Exploring a minibinder against a Clostridium DUF3908 family protein

The target is a DUF3908 family protein from Clostridium.

Target sequence: MEINFEELYNVFKAKSAWDSNYKKEYTLFNGIKKLIDVEAIKAIYPKNLFVEEENLKVIILTDTSICLFELLDSNKLNGFCTSRGSIGSLNIDMDCEYRGNNQLEIKFYDKESIILNGEKDTNEYYRDKMNEKIREIFKELS

Starting binder sequence: MPPLTEAEIMEIEHALFEQFLKLFKMLENSENLSPETRAAIRQMMRALRNEARRLRRQVRARRAQ

All structures and binding changes here are predictions from a computational model, not measurements.

What happens to affinity for the target when Phe20Gln and Ala52Phe are introduced into the binder? Predicted affinity falls steeply, and the model finds no reliable complex. Originally, Phe20 in the binder's first helix rests against target Ala14, Ala17 and Trp18, while Ala52 in its second helix also meets Trp18. Glutamine may suit this nonpolar patch poorly, and the new phenylalanine may crowd it.

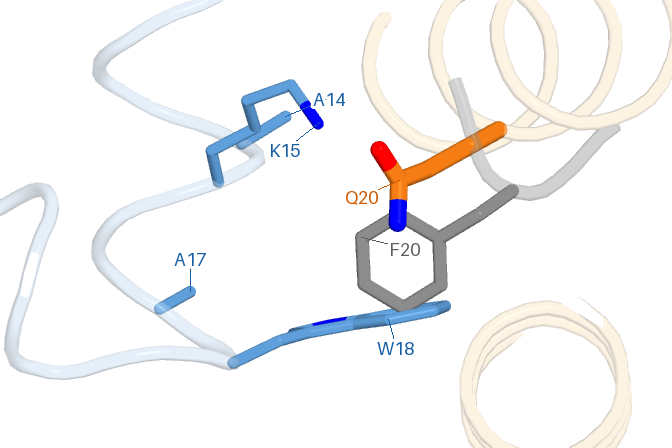
Phe20Gln near target Ala14, Ala17 and Trp18, with the old side chain gray, the new one orange and target residues blue. Throughout, dashed lines are the polar contacts of just the one model drawn; the text follows the consensus of the predictions, so the two can differ.

Do Phe17Glu and Arg56His make the starting binder, still the best design so far, stickier to the target? No, it is predicted to be far less sticky, with no trustworthy pose. Binder Phe17 lies against target Ala14, Lys15 and Trp18, whereas Arg56 has no consistent partner. Replacing that ring with a charge is the likelier problem.

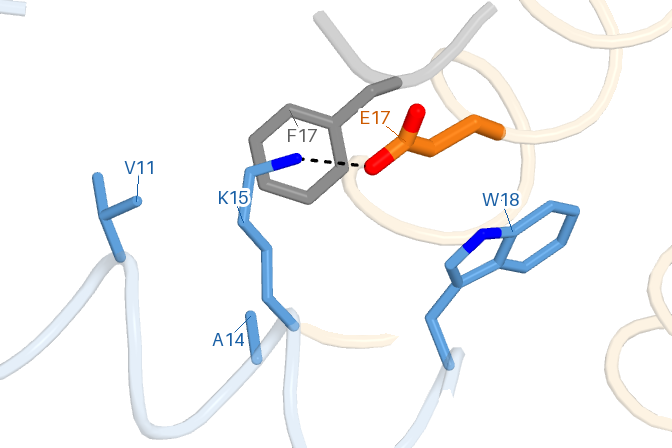
Phe17Glu near target Ala14, Lys15 and Trp18.

Tighter or looser binding after Leu16Met, Leu21Gln and Arg49Tyr? Much looser in the model, which cannot place the binder with confidence. Binder Leu16 only grazes target Trp18, but Leu21 covers target Val11, and Arg49 leans on Trp18 while hydrogen bonding to the target's Ala17 backbone. Either of the latter two interactions could suffer.

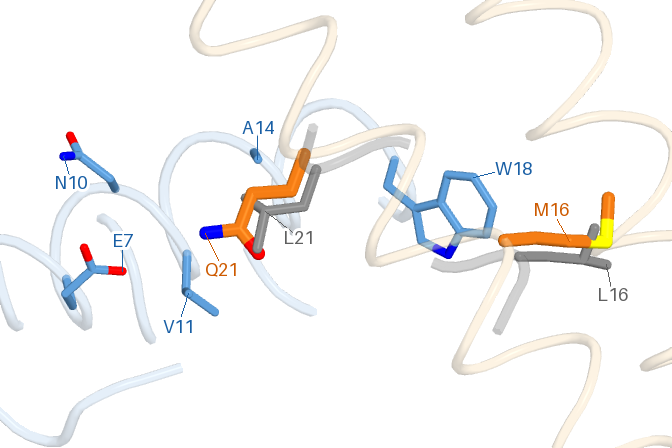
Leu21Gln and Leu16Met near target Val11, Ala14 and Trp18.

Do Leu16Met, Leu21Tyr and Leu48Tyr weaken binding? Yes, greatly, by prediction, and the pose becomes uncertain. Binder Leu16 and Leu48 merely brush target Trp18. A rigid tyrosine may fit less well than Leu21 against target Val11, though its effect is not isolated.

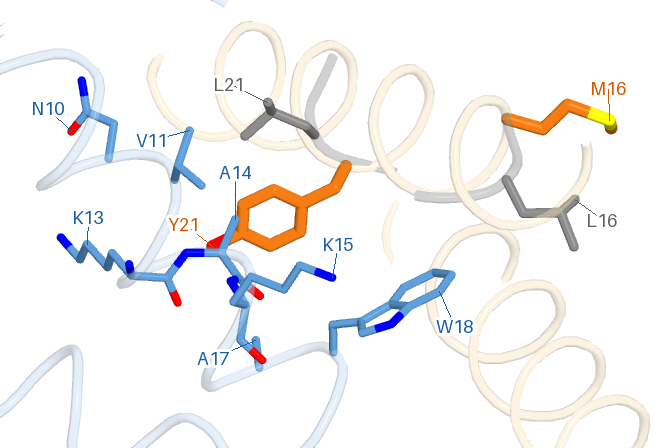
Leu21Tyr and Leu16Met, overlaid on the earlier pose, near target Val11, Ala14 and Trp18.

What happens to affinity with Phe17Val and Ala52Ser? Computed affinity drops sharply, leaving no dependable pose. Both original binder residues touch target Trp18. Valine is nonpolar but has less reach than phenylalanine and is less suited to a helix, so hydrophobicity alone may not suffice at position 17.

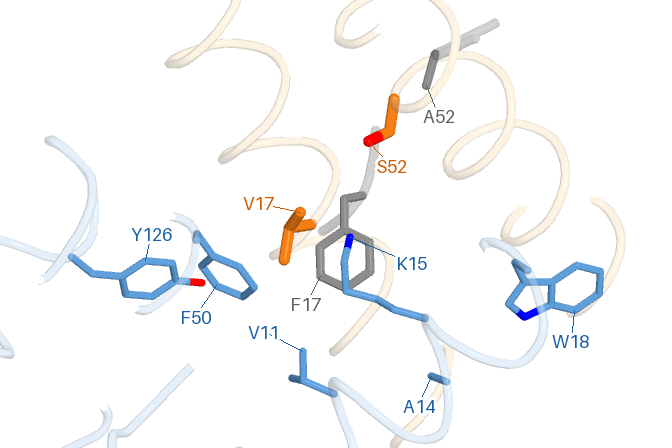
Phe17Val and Ala52Ser near target Ala14, Lys15 and Trp18.

Do Phe17Glu, Lys25Met and Glu28Lys make the binder stickier? No, the model rates it much less sticky and settles on no clear arrangement. Besides removing the ring at 17, these mutations take away the charges behind binder Lys25's salt bridge to target Glu7 and binder Glu28's to target Lys13. Lys28 could even repel Lys13.

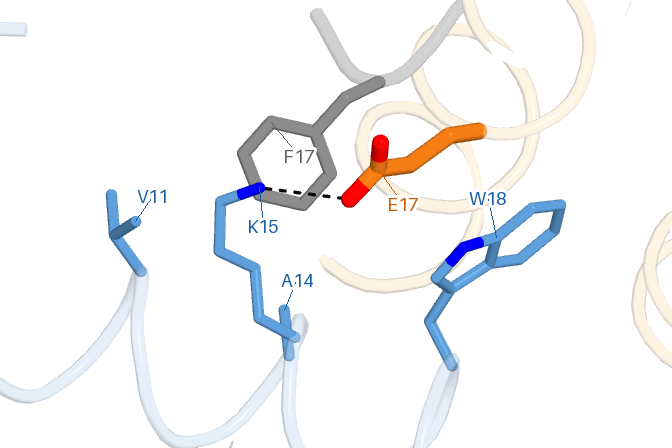
Phe17Glu near target Val11, Ala14, Lys15 and Trp18.

Tighter or looser after Glu11Asp, Leu16Ile and Phe17Pro? Binding is expected to be far looser, and no convincing complex emerges. The first two are conservative changes where the binder only skims target Tyr125 and Trp18. Proline probably matters more, since it removes Phe17's ring and lacks the backbone NH that a helix needs.

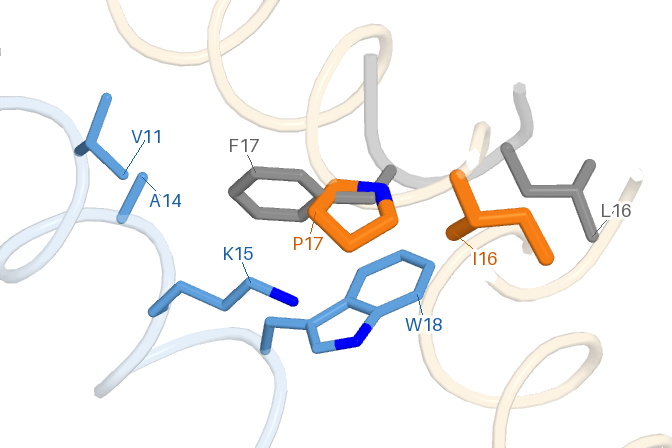
Phe17Pro and Leu16Ile, overlaid on the earlier pose, near target Ala14, Lys15 and Trp18.

Do Met10Val, Leu21Ile and Arg49Trp weaken binding? Yes, the predicted loss is large, with the binder's placement unresolved. Binder Met10 hardly reaches target Tyr125. Isoleucine changes the shape offered to target Val11, and tryptophan may struggle to reproduce Arg49's hydrogen bond to the target's Ala17 backbone.

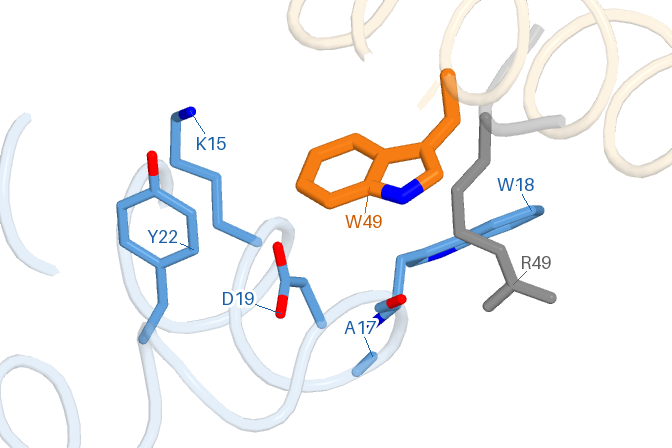
Arg49Trp near target Ala17, Trp18 and Asp19.

What happens to affinity with Glu18Ser, Leu21His and Glu28Gln? Modelled affinity falls a long way. Binder His21 touches target Ala14 as well as Val11, but Ser18 loses the hydrogen bond to target Tyr126, and binder His14 no longer rests on that ring. Gln28 trades the salt bridge with target Lys13 for a hydrogen bond to Asn10. The new contacts apparently do not repay the losses.

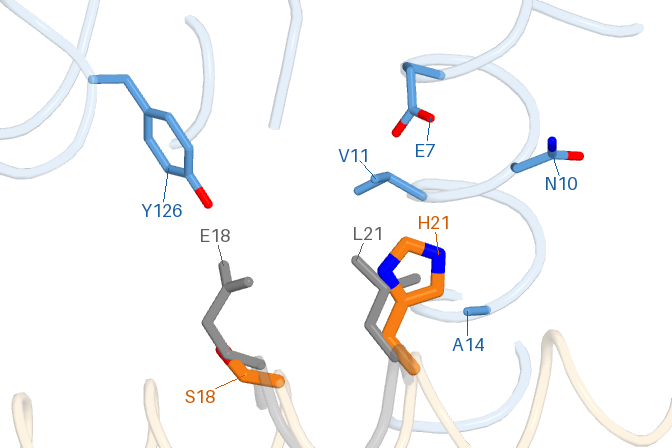
Leu21His and Glu18Ser near target Val11, Ala14 and Tyr126.

Do Glu13Tyr and Phe20Ile make the binder stickier? No, it is computed to be far less sticky, without a credible pose. Binder Glu13 has only a glancing contact with target Trp18. Isoleucine keeps position 20 nonpolar, but may lack the broad face that Phe20 spreads over target Ala14, Ala17 and Trp18.

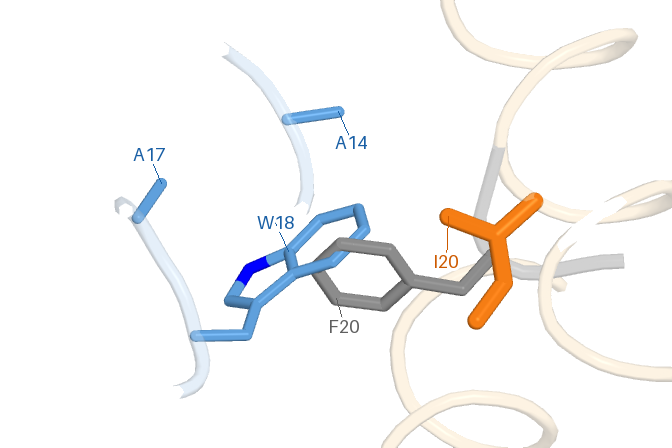
Phe20Ile near target Ala14, Ala17 and Trp18.

Tighter or looser after Arg49Lys, Ala52Met and Arg53Glu? Much looser, the model predicts, and the docking is unreliable. All three binder positions border target Trp18, Arg53 only faintly. Lysine keeps the charge at 49, so crowding by methionine or the charge reversal at 53 seems more suspect.

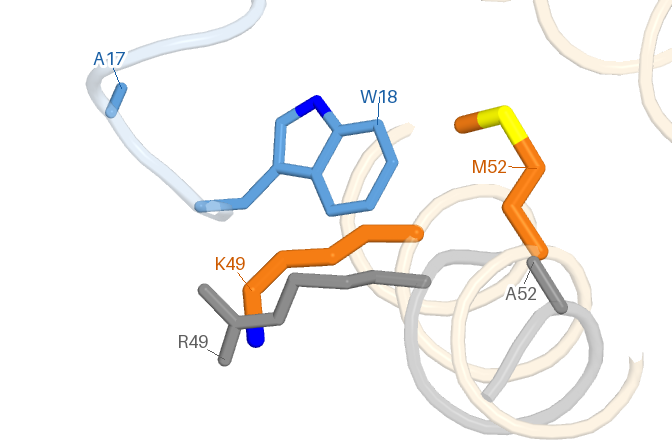
Arg49Lys and Ala52Met near target Ala17 and Trp18.

Do Phe17Tyr and Leu21Lys weaken binding? Yes, predicted binding is far weaker. Binder Tyr17 keeps target Lys15 and Trp18 but loses Ala14, and Lys21 leaves Val11. Binder His14 and Glu18 also release the target's Tyr125 and Tyr126, while Phe24 gains target Ala17 and Glu28 packs against Lys13. This suggests that the first helix shifts when its nonpolar face becomes more polar.

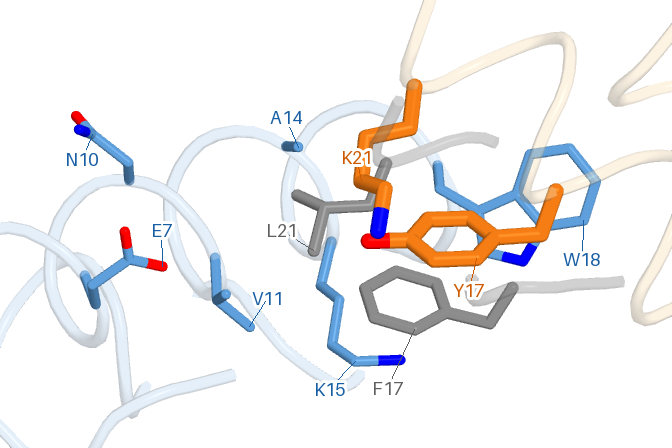
Phe17Tyr and Leu21Lys near target Val11, Ala14, Lys15 and Trp18.

What happens to affinity with Phe17Val and Leu48Gln? Expected affinity falls heavily, and the complex is poorly defined. Binder Leu48 is marginal to target Trp18, though it may support the binder's fold. Val17 has now fared badly with different companions, which points toward the loss of Phe17's packing.

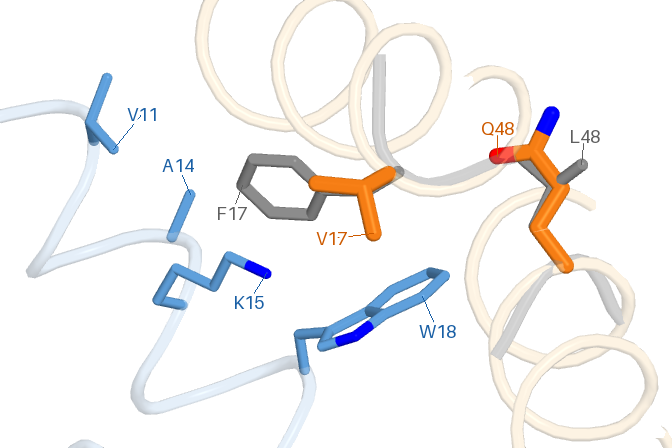
Phe17Val and Leu48Gln, overlaid on the earlier pose, near target Ala14, Lys15 and Trp18.

Do Phe17Lys, Phe24Asn and Arg49Pro make the binder stickier? No, predicted stickiness drops greatly, and no firm pose remains. Binder Phe24 normally covers target Lys13 and Ala14. Losing it along with Phe17 strips much of the first helix's nonpolar face, while proline may distort the second helix.

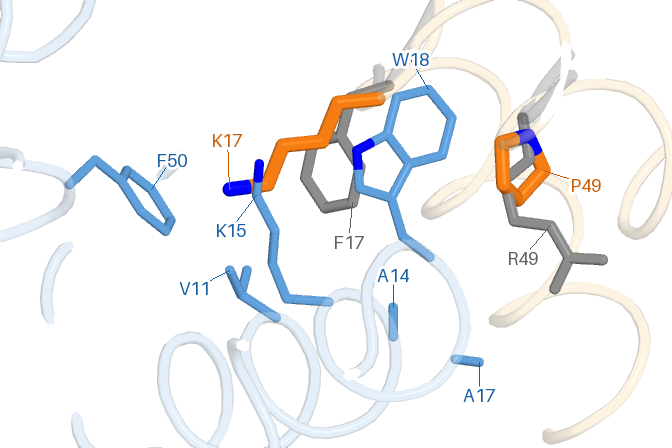
Phe17Lys and Arg49Pro, overlaid on the earlier pose, near target Lys15, Ala17 and Trp18.

Tighter or looser after Glu11Lys, Leu21Met and Leu48Phe? Far looser, according to the model. Binder Met21 reaches target Asn10 and Ala14 in addition to Val11, but binder Phe17 loses Ala14. Lys11 and Phe48 remain peripheral. These modest contact changes do not explain so large a drop.

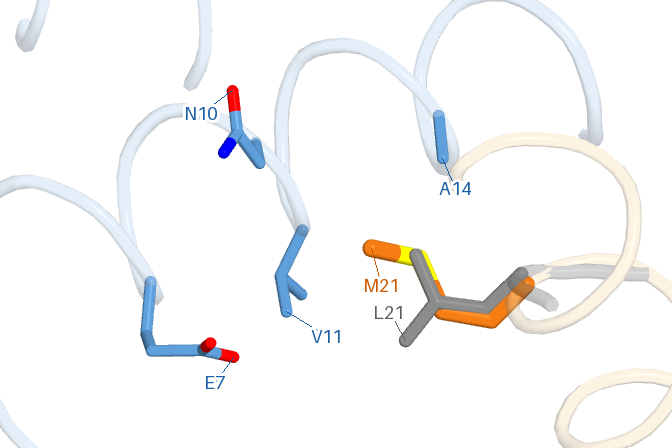
Leu21Met near target Asn10, Val11 and Ala14.

Do Met10Leu, Phe20Thr and Phe24Tyr weaken binding? Yes, severely in the prediction, with no secure placement. Binder Met10 is at the fringe, by target Tyr125. Threonine probably cannot replace Phe20's coverage of target Ala14, Ala17 and Trp18, and Tyr24 adds a hydroxyl that may need a partner. The starting binder remains the best design so far.

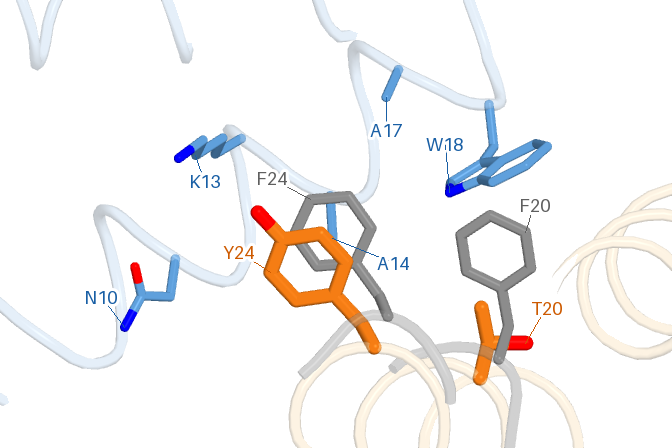
Phe24Tyr and Phe20Thr near target Lys13, Ala14, Ala17 and Trp18.

What happens to affinity with Met10Lys, Glu11Arg and Glu13Asp? Predicted affinity rises. Where binder Met10 only brushed target Tyr125, Lys10 forms a salt bridge with target Glu52. Arg11 and Asp13 stay marginal, like their predecessors, while binder Leu16 now settles against target Trp18. The salt bridge is a plausible contributor, but no mutation is tested alone. All three are carried forward into the new best design so far.

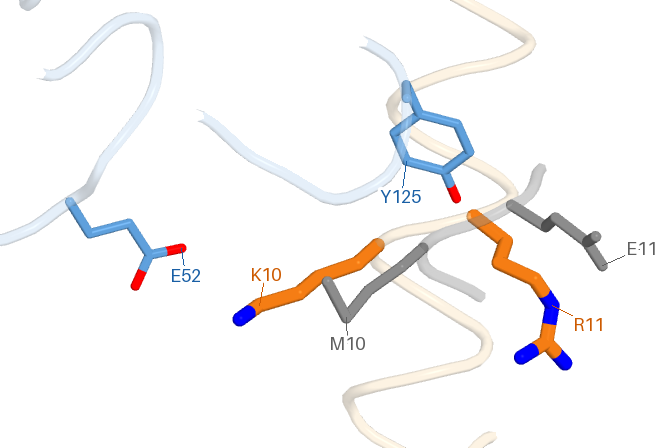
Met10Lys and Glu11Arg near target Glu52 and Tyr125.

Do Arg49Lys and Ala52Gly make this updated binder stickier? Yes, it is predicted to be stickier. Binder Lys49 preserves the hydrogen bond to the target's Ala17 backbone and the contact with Trp18. Gly52 touches Trp18 less than alanine did, but binder Arg56 now lies against that residue and hydrogen bonds to its backbone. Removing the methyl group may let the second helix approach more closely, although the two mutations are not separated. Both are kept.

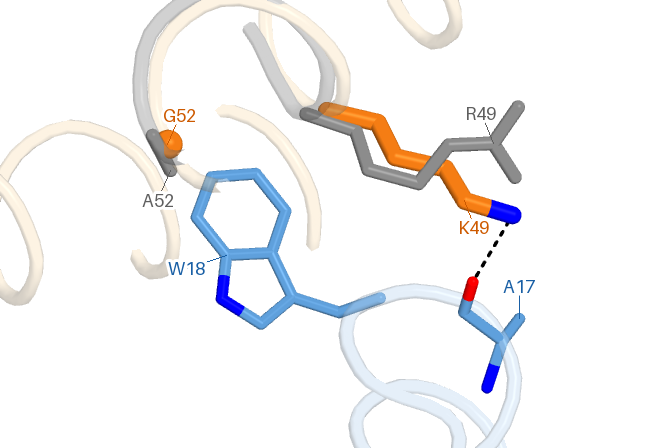
Arg49Lys and Ala52Gly near target Ala17 and Trp18.

The best design overall carries Met10Lys, Glu11Arg, Glu13Asp, Arg49Lys and Ala52Gly. Its predicted binding is far better than the starting binder's, and its interface is modelled with confidence.

Final binder sequence: MPPLTEAEIKRIDHALFEQFLKLFKMLENSENLSPETRAAIRQMMRALKNEGRRLRRQVRARRAQ

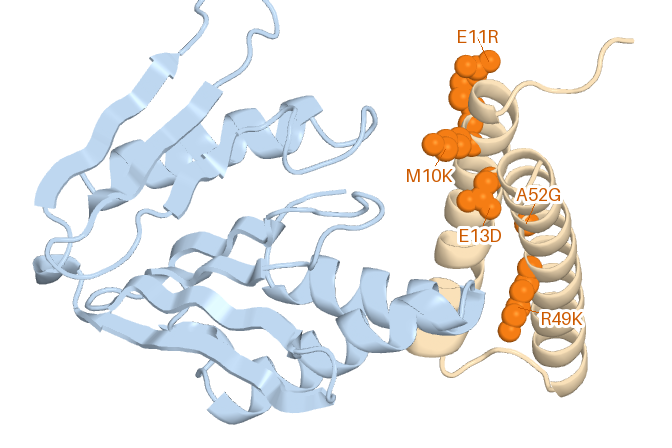
The final complex, with the target pale blue, the binder pale orange and side chains that differ from the start as orange spheres.

The predictions favor a nonpolar binder face along the target helix running from Val11 to Trp18. Binder Phe17 and Phe20 meet Trp18, supported by Leu16, while Leu21 covers Val11 and Phe24 covers Lys13 and Ala14. Every trial that replaces one of these phenylalanines or leucines fares much worse, even with similar side chains, though always alongside other mutations.

Around this core, the predictions favor complementary polar groups. Binder Lys25 pairs with target Glu7, Glu28 with Lys13, and both Lys10 and Arg63 with Glu52. Binder His14 rests on target Tyr125 and Tyr126, and Glu18 hydrogen bonds to Tyr126.

On the second helix, the model favors long, positive side chains at 49 and 56, which flank target Trp18 and bond to the target's backbone, with Arg56 also pairing with target Asp19. Position 52 appears to suit a very small residue. The changes to avoid, on these predictions, are polar or reshaped side chains in the core, bulk at 52, proline within the helices and loss of the surrounding salt bridges.